# Nanobody mutations against a bacterial DUF503 protein

The starting design is a nanobody (VHH) modelled against a bacterial DUF503 domain-containing protein, where it sits across a helix and a neighbouring strand. Every structure and reported effect here comes from a computed prediction of the interface, with nothing measured.

Target sequence: MIIGVRTFDLYIPGCRSLKEKRFVVKSLRDKIRSRFNVSVAEVDHHDLWQRVKIAVVVVNTSADYTNGLLDKVLQIVESERRVNIIEIQTELL

Starting nanobody: QVQLVESGGGLVQPGGSLRLSCAASGFTISGYSMGWYRQAPGKQRELVARFTYGGDTNYADSVKGRFTISGDNAKNTVYLQMNSLKPEDTAVYYCNALPKYVPPGQTVYLYWGQGTQVTVSS

Predicted starting complex, target first:
């Protein structure tokens, strides 16, 4: 059993409220979940307007498949014009 | 120990070309998803080009057909060939690296270089 975890520490320039932040985060989460069977959660920076950390979690039997899926998630995040990637952390358990 | 050193930036006229280099040390580039980002003053840092996990390339729409990412495993160096440069391409260009394979029980990170300035002005 392989558990893949990738966290994205993101900056949201121009965001003026927690409501605007929630909209951006929901949109990104929905885009990821619509394409992949993964869990996506906001895991830090809950009280900041322009900052969010999201975690993407997948369970599989293959490390190669897991790394490939997380790479496709990265492509979605990199294409989201409303966020800048500050940091990425990845772990397979 | 992981280091990424960008070079090749400078001042160039619109329509000109530049080739950026990203020399890597402390790891072998073939094991990493290498990429280029850029950040203009007052703007978001954005993807320019990346070698994906599967070996394909991903380009931002604004640079498709003009920019080409390439690698030289023997020199452990990644390049960004920039043709038909526009004033909008003015930015600091950053190389970054993300391991292609994460072994179970390890934690890995996205690594950034320090950047090289590209200025496109007449």

Residues are numbered sequentially along each chain, with no antibody numbering scheme.

The nanobody's CDR3 runs along the target strand, where G105, V108 and L110 make backbone hydrogen bonds with target L92, T90 and I88, respectively. Binder V102 lies against target T90, E91 and L92, while binder T107 and Y109 flank target Q89.

CDR2 and the framework cover the helix. Binder Y53 rests on target N67, G68 and D71, and binder T52 on target Q75. Target E78 receives a salt bridge from binder R50, a hydrogen bond from Y37 and packing from L47.

Each mutant is built on and compared with the template, the best design up to that point. Mutations are always in the binder.

## T52→W and T107→I

Relative to the template, the mutant with T52→W in CDR2 and T107→I in CDR3 is predicted to bind about the same. The large indole of W52 spreads beyond target Q75 to D71 and L74, and I107 adds target E91 to its contact with Q89. However, binder Y53 loses its packing against target N67 and its backbone hydrogen bond to D71. Gains and losses may cancel, and the template stays as it is.

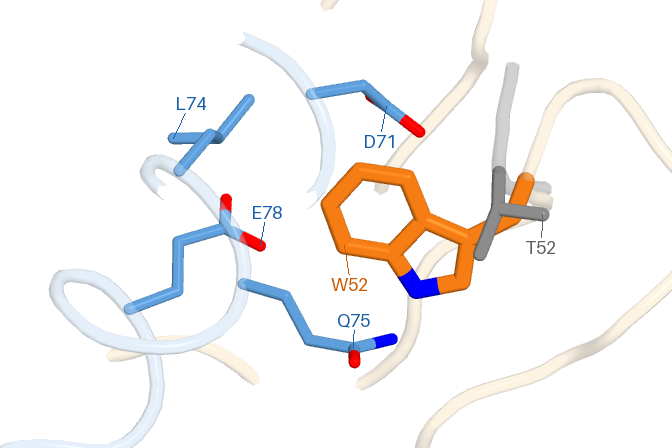
T52→W near target D71, L74, Q75 and E78, with the old side chain gray, the new one orange and target residues blue. The close-ups each come from a single predicted structure, whose polar contacts are dashed; the description keeps to bonds found in a majority of the models.

## S33→D and L110→M

Predicted binding strength for the S33→D and L110→M mutant is lower than for the template. In the template, CDR1 residue S33 grazes target D71, and CDR3 residue L110 both packs against target I88 and bonds to its backbone. The mutant cannot be placed reliably, so its contacts are unknown. An aspartate might repel target D71, or flexible methionine might fit less snugly than leucine. The two cannot be told apart here, and neither is kept.

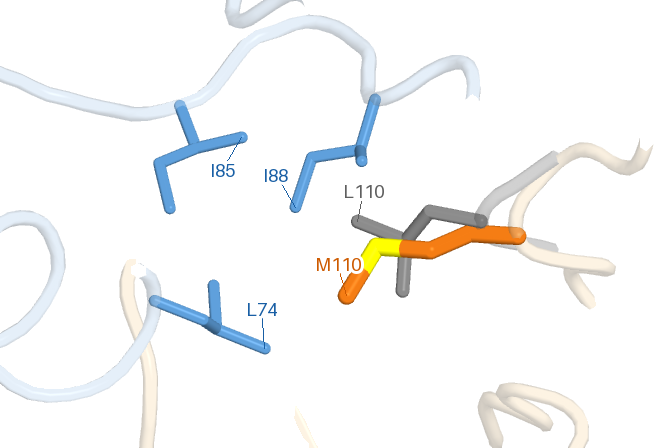
L110→M near target L74, I85 and I88.

## V102→D and G105→L

With V102→D and G105→L, both in CDR3, modelled engagement of the target wanes sharply. No trustworthy pose emerges to show what becomes of V102's packing on target T90, E91 and L92, or of G105's backbone bond to L92. Aspartate would bring a negative charge close to target E91, and leucine would restrict a backbone that glycine leaves free. Either could be responsible, and both are dropped.

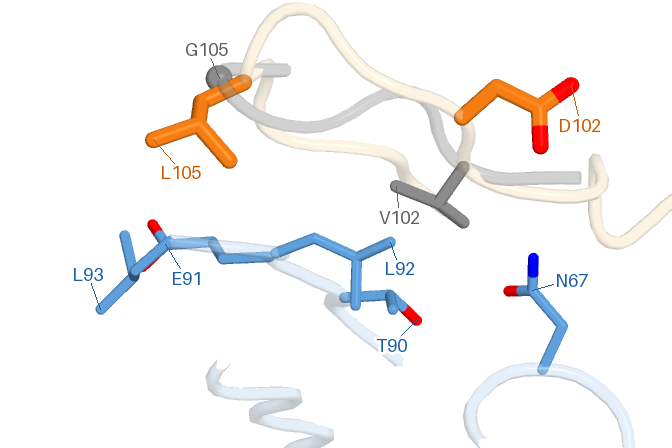
V102→D and G105→L near target N67, T90, E91, L92 and L93.

## Y109→F

If Y109→F were made in CDR3, binding would be expected to change little. Phenylalanine lies against target Q89 just as tyrosine does, which suggests that the hydroxyl adds little. The template retains Y109.

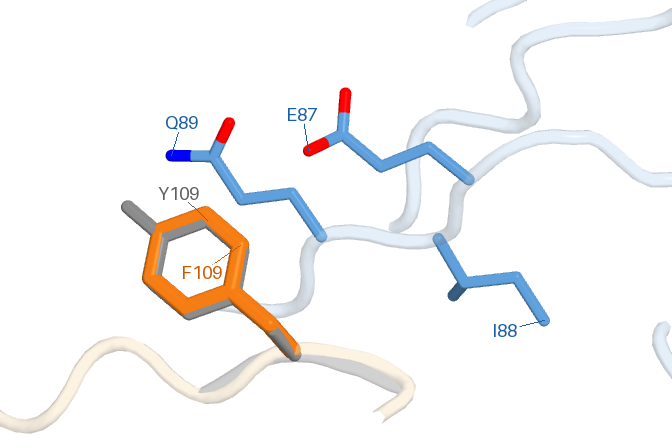
Y109→F near target E87, I88 and Q89.

## P103→R and V108→S

The mutant with P103→R and V108→S in CDR3 is predicted to bind better. Local contacts hardly change: R103 only brushes target L92, as the proline did, and S108 preserves the backbone bond to target T90.

The gains appear elsewhere in the loop. Binder Y101 now meets target N67, P104 meets target A63, and Q106 forms a backbone hydrogen bond with target L92. Removing a rigid proline or a branched valine may let CDR3 settle more closely, though this mutant cannot assign the credit. Both mutations enter the template.

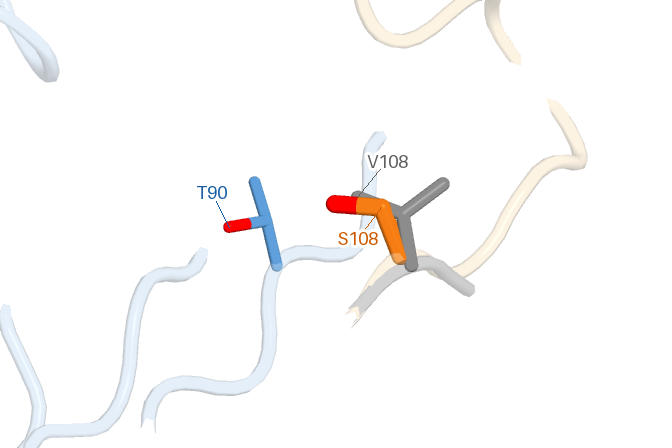
V108→S beside target T90.

## T52→R

Relative to the updated template, the T52→R mutant is predicted to bind better. Threonine at this CDR2 position now makes only glancing contact with target Q75, whereas arginine packs against it and forms a hydrogen bond. A long side chain tipped with hydrogen-bond donors seems well suited to reaching the glutamine's amide. R52 joins the template.

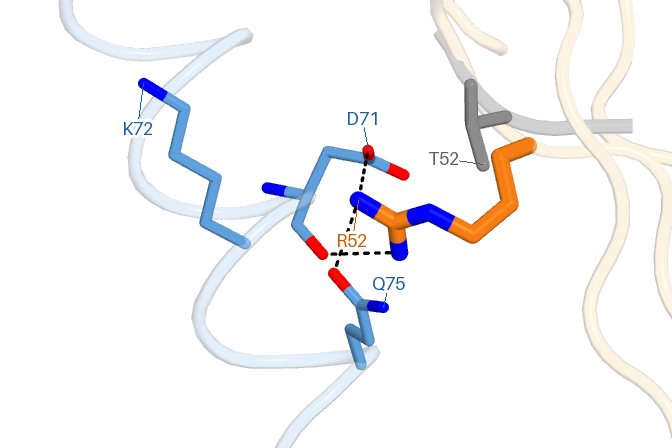
T52→R near target D71, K72 and Q75.

## S108→L

Binding strength for the S108→L mutant is predicted to fall below the template's. The CDR3 backbone bond to target T90 survives, and the neighbours even gain contacts, with binder T107 reaching target E91 and Y109 hydrogen-bonding to target Q89. The contacts therefore do not explain the decline. A preference for a small or polar residue here would fit both this result and the earlier pair containing V108→S. Serine stays.

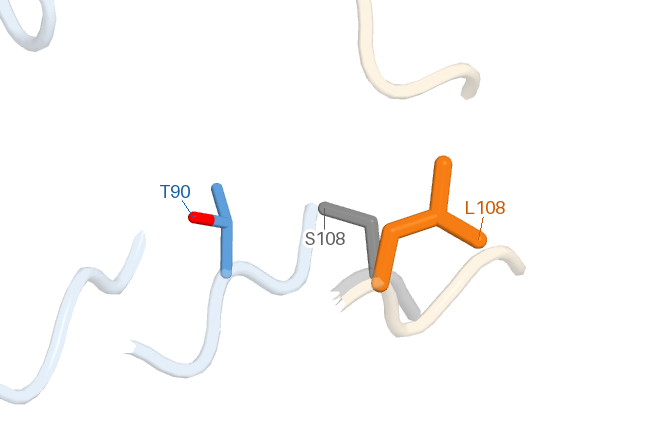
S108→L beside target T90.

## R52→K and G105→W

With R52→K in CDR2 and G105→W in CDR3, predicted engagement drops steeply. Lysine keeps the positive charge and still lies against target Q75, but the hydrogen bond is gone. W105 holds the backbone bond to target L92 and adds packing on L93.

The cost could come from the missing bond, from strain on replacing the loop's glycine, or from both. The earlier pair that replaced G105 also fared much worse, but neither mutant isolates that position. The template is unchanged.

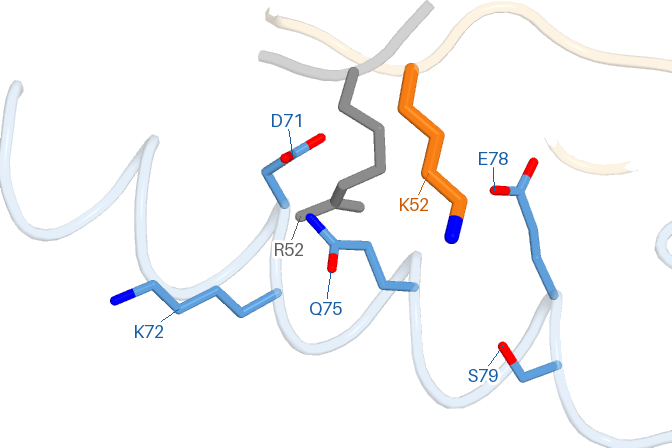
R52→K near target D71, K72, Q75, E78 and S79.

## L110→E

If L110→E were made in CDR3, predicted binding would be severely compromised. Leucine supplies a nonpolar surface against target I88 along with its backbone bond, and the glutamate mutant has no dependable pose. A carboxylate would be costly to bury against isoleucine and might also be repelled by nearby target E87. This single mutation supports keeping L110.

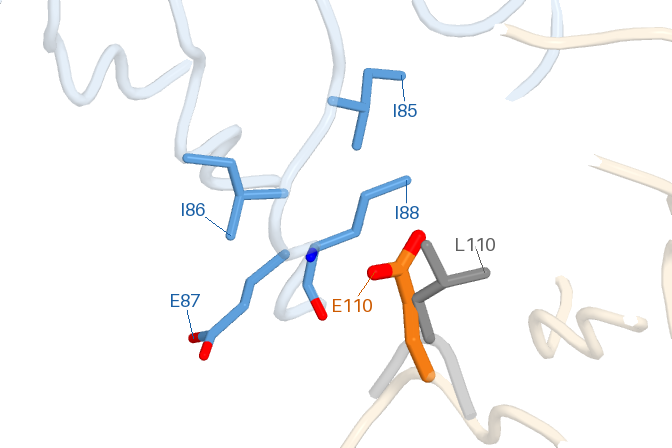
L110→E, overlaid on the template's pose, near target I85, I86, E87 and I88.

## L98→R and R103→A

For the mutant with L98→R and R103→A in CDR3, the interface is predicted to bind far worse. Position 98 trades its packing on target I88 for a salt bridge with D71 and contact with L74. Alanine at 103 skims target L92 much as arginine does.

Binder L110 gains a backbone hydrogen bond to target E87, but Y37 and L47 both lose their contacts with target E78. The new salt bridge may come at the price of nonpolar packing and the framework's hold on the helix, although R103→A could also contribute. Neither is adopted.

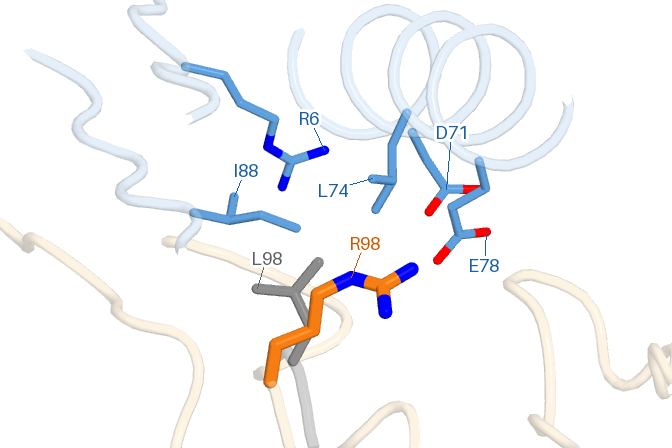
L98→R near target R6, D71, L74, E78 and I88.

## R52→G

Relative to the template, the R52→G mutant is predicted to bind worse. With no side chain, this CDR2 position loses both the hydrogen bond and the packing with target Q75, leaving only a faint contact with D71. This supports the view that arginine contributes directly, and R52 remains.

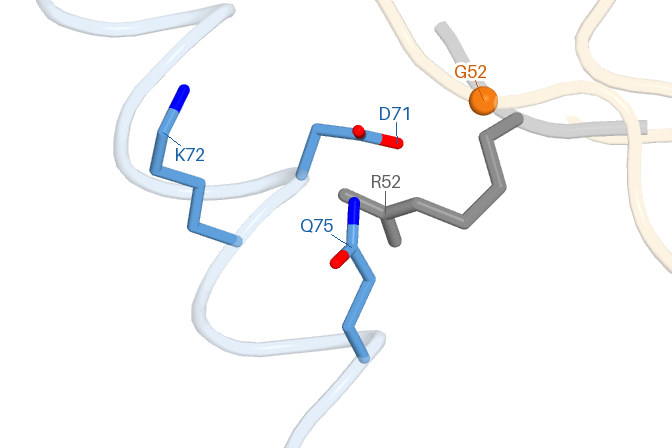
R52→G near target D71, K72 and Q75.

## L98→K

Computed binding strength for the L98→K mutant is far below the template's. Leucine at this CDR3 position rests on target I88, while the lysine mutant yields no pose firm enough to interpret. As with the arginine tried here, a charged group seems a poor substitute for a compact hydrophobic one, and this time no second mutation clouds the result. Lysine is discarded.

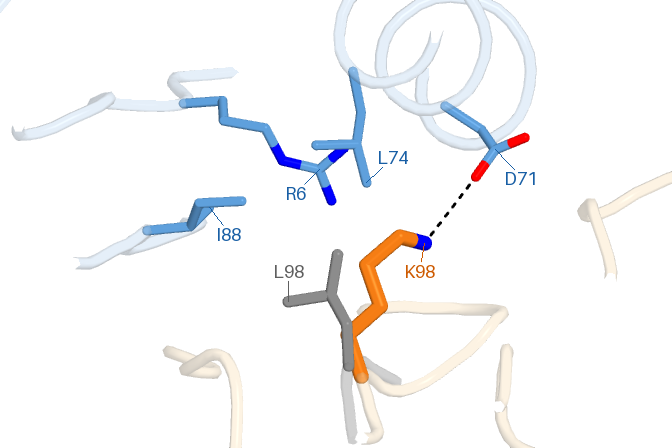
L98→K near target R6, D71, L74 and I88.

## L98→W

With L98→W, predicted engagement weakens greatly. Tryptophan keeps the contact with target I88 and extends to L74 and E78. Meanwhile, binder R52 loses its hydrogen bond to target Q75, and Y53 no longer packs on D71. The bulky ring may push the helix away from CDR2. Taken together, the mutants at 98 suggest that size matters as well as hydrophobicity, and leucine is retained.

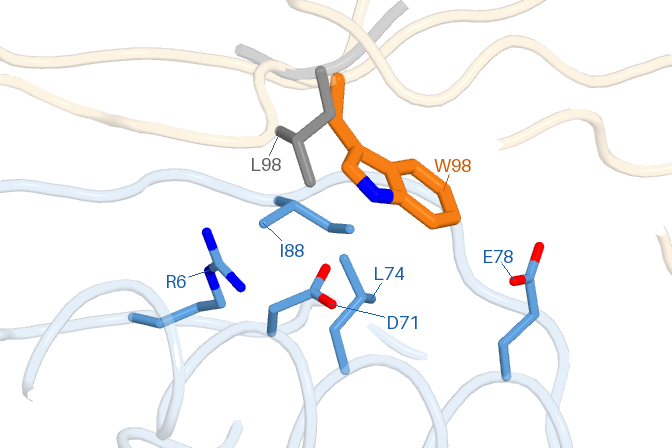
L98→W near target R6, D71, L74, E78 and I88.

## Y109→I

If Y109→I were made, binding would be expected to stay about level. Isoleucine packs against target Q89, as tyrosine and phenylalanine do, so this CDR3 contact appears not to need an aromatic ring. The template keeps its tyrosine.

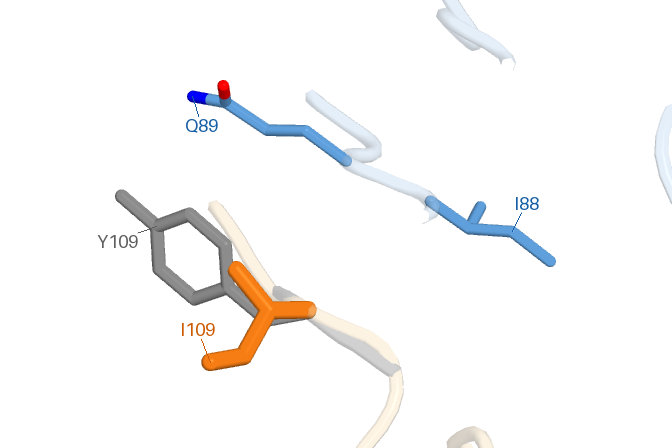
Y109→I near target I88 and Q89.

## R52→I and Y53→S

The mutant with R52→I and Y53→S in CDR2 is expected to bind worse. Isoleucine still touches target Q75, but its side chain cannot hydrogen-bond. Serine forms hydrogen bonds to target D71 and Q75 while giving up the tyrosine's packing on N67 and D71. These new bonds apparently do not repay the combined losses, though the share of each mutation is unknown. Neither is carried forward.

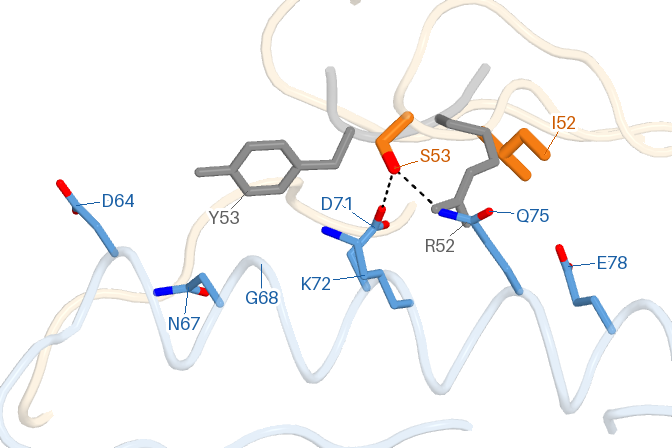
R52→I and Y53→S near target D64, N67, G68, D71, K72, Q75 and E78.

## T57→I and P99→K

Relative to the template, the mutant with T57→I in CDR2 and P99→K in CDR3 is predicted to bind better. Position 57 has no consistent contact with the target before or after, and position 99 only grazes target R6 in both forms. The contacts offer no explanation, though an indirect effect on loop shape is possible. Both mutations are kept, with neither singled out.

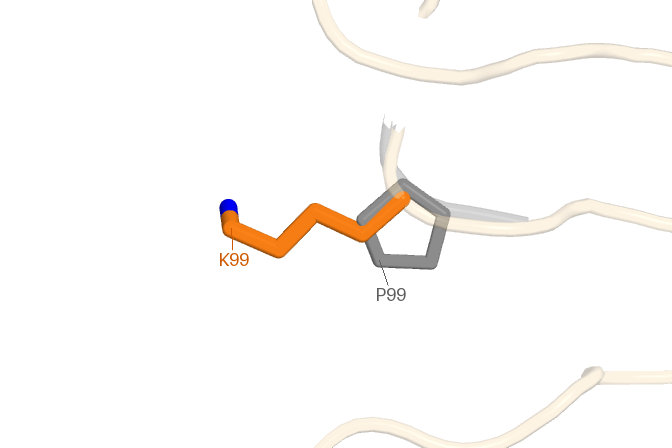
P99→K, with no target residue close enough to be drawn.

## The resulting design

The best design carries T52→R, T57→I, P99→K, P103→R and V108→S. It is predicted to bind far better than the starting nanobody, and its interface is modelled with confidence.

Final sequence: QVQLVESGGGLVQPGGSLRLSCAASGFTISGYSMGWYRQAPGKQRELVARFRYGGDINYADSVKGRFTISGDNAKNTVYLQMNSLKPEDTAVYYCNALKKYVRPGQTSYLYWGQGTQVTVSS

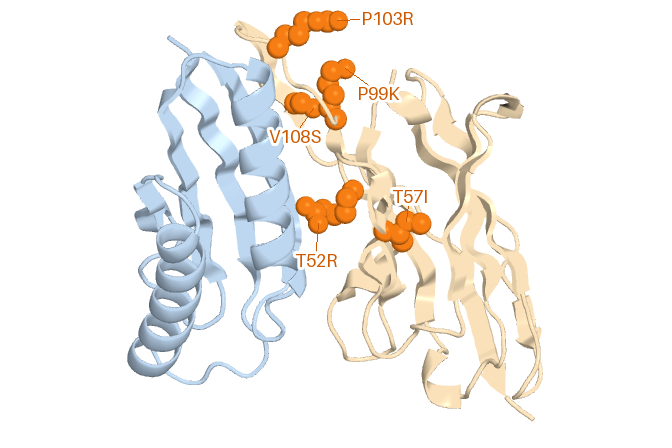
The whole final complex, with the target pale blue, the binder pale orange and side chains that differ from the start as orange spheres.

## What this target wants from a binder

Along the target strand, the predictions favor a CDR3 that pairs backbone to backbone, through binder G105 and Q106 with target L92, S108 with T90, and L110 with I88. Leucines at binder 98 and 110 suit target I88. Serine is preferred to leucine at 108, while 109 accepts tyrosine, phenylalanine or isoleucine. The loop also reaches the helix, where binder Y101 hydrogen-bonds to target D64 and P104 rests on A63.

Further along the helix, the predictions favor arginine at binder 52 to bond with target Q75. The best design also keeps the ring of Y53 over target N67, G68 and D71, and Y37, L47 and R50 around target E78, although those framework and CDR2 contacts with E78 are not tested by mutation.

The clearest things to avoid are a charge at binder 98 or 110, a bulky ring at 98, and loss of the side chain at 52. Replacing V102 or G105 also looks risky, on the weaker evidence of paired mutations. Extra contacts alone are a poor guide, since several mutants gain them and are still predicted to bind worse.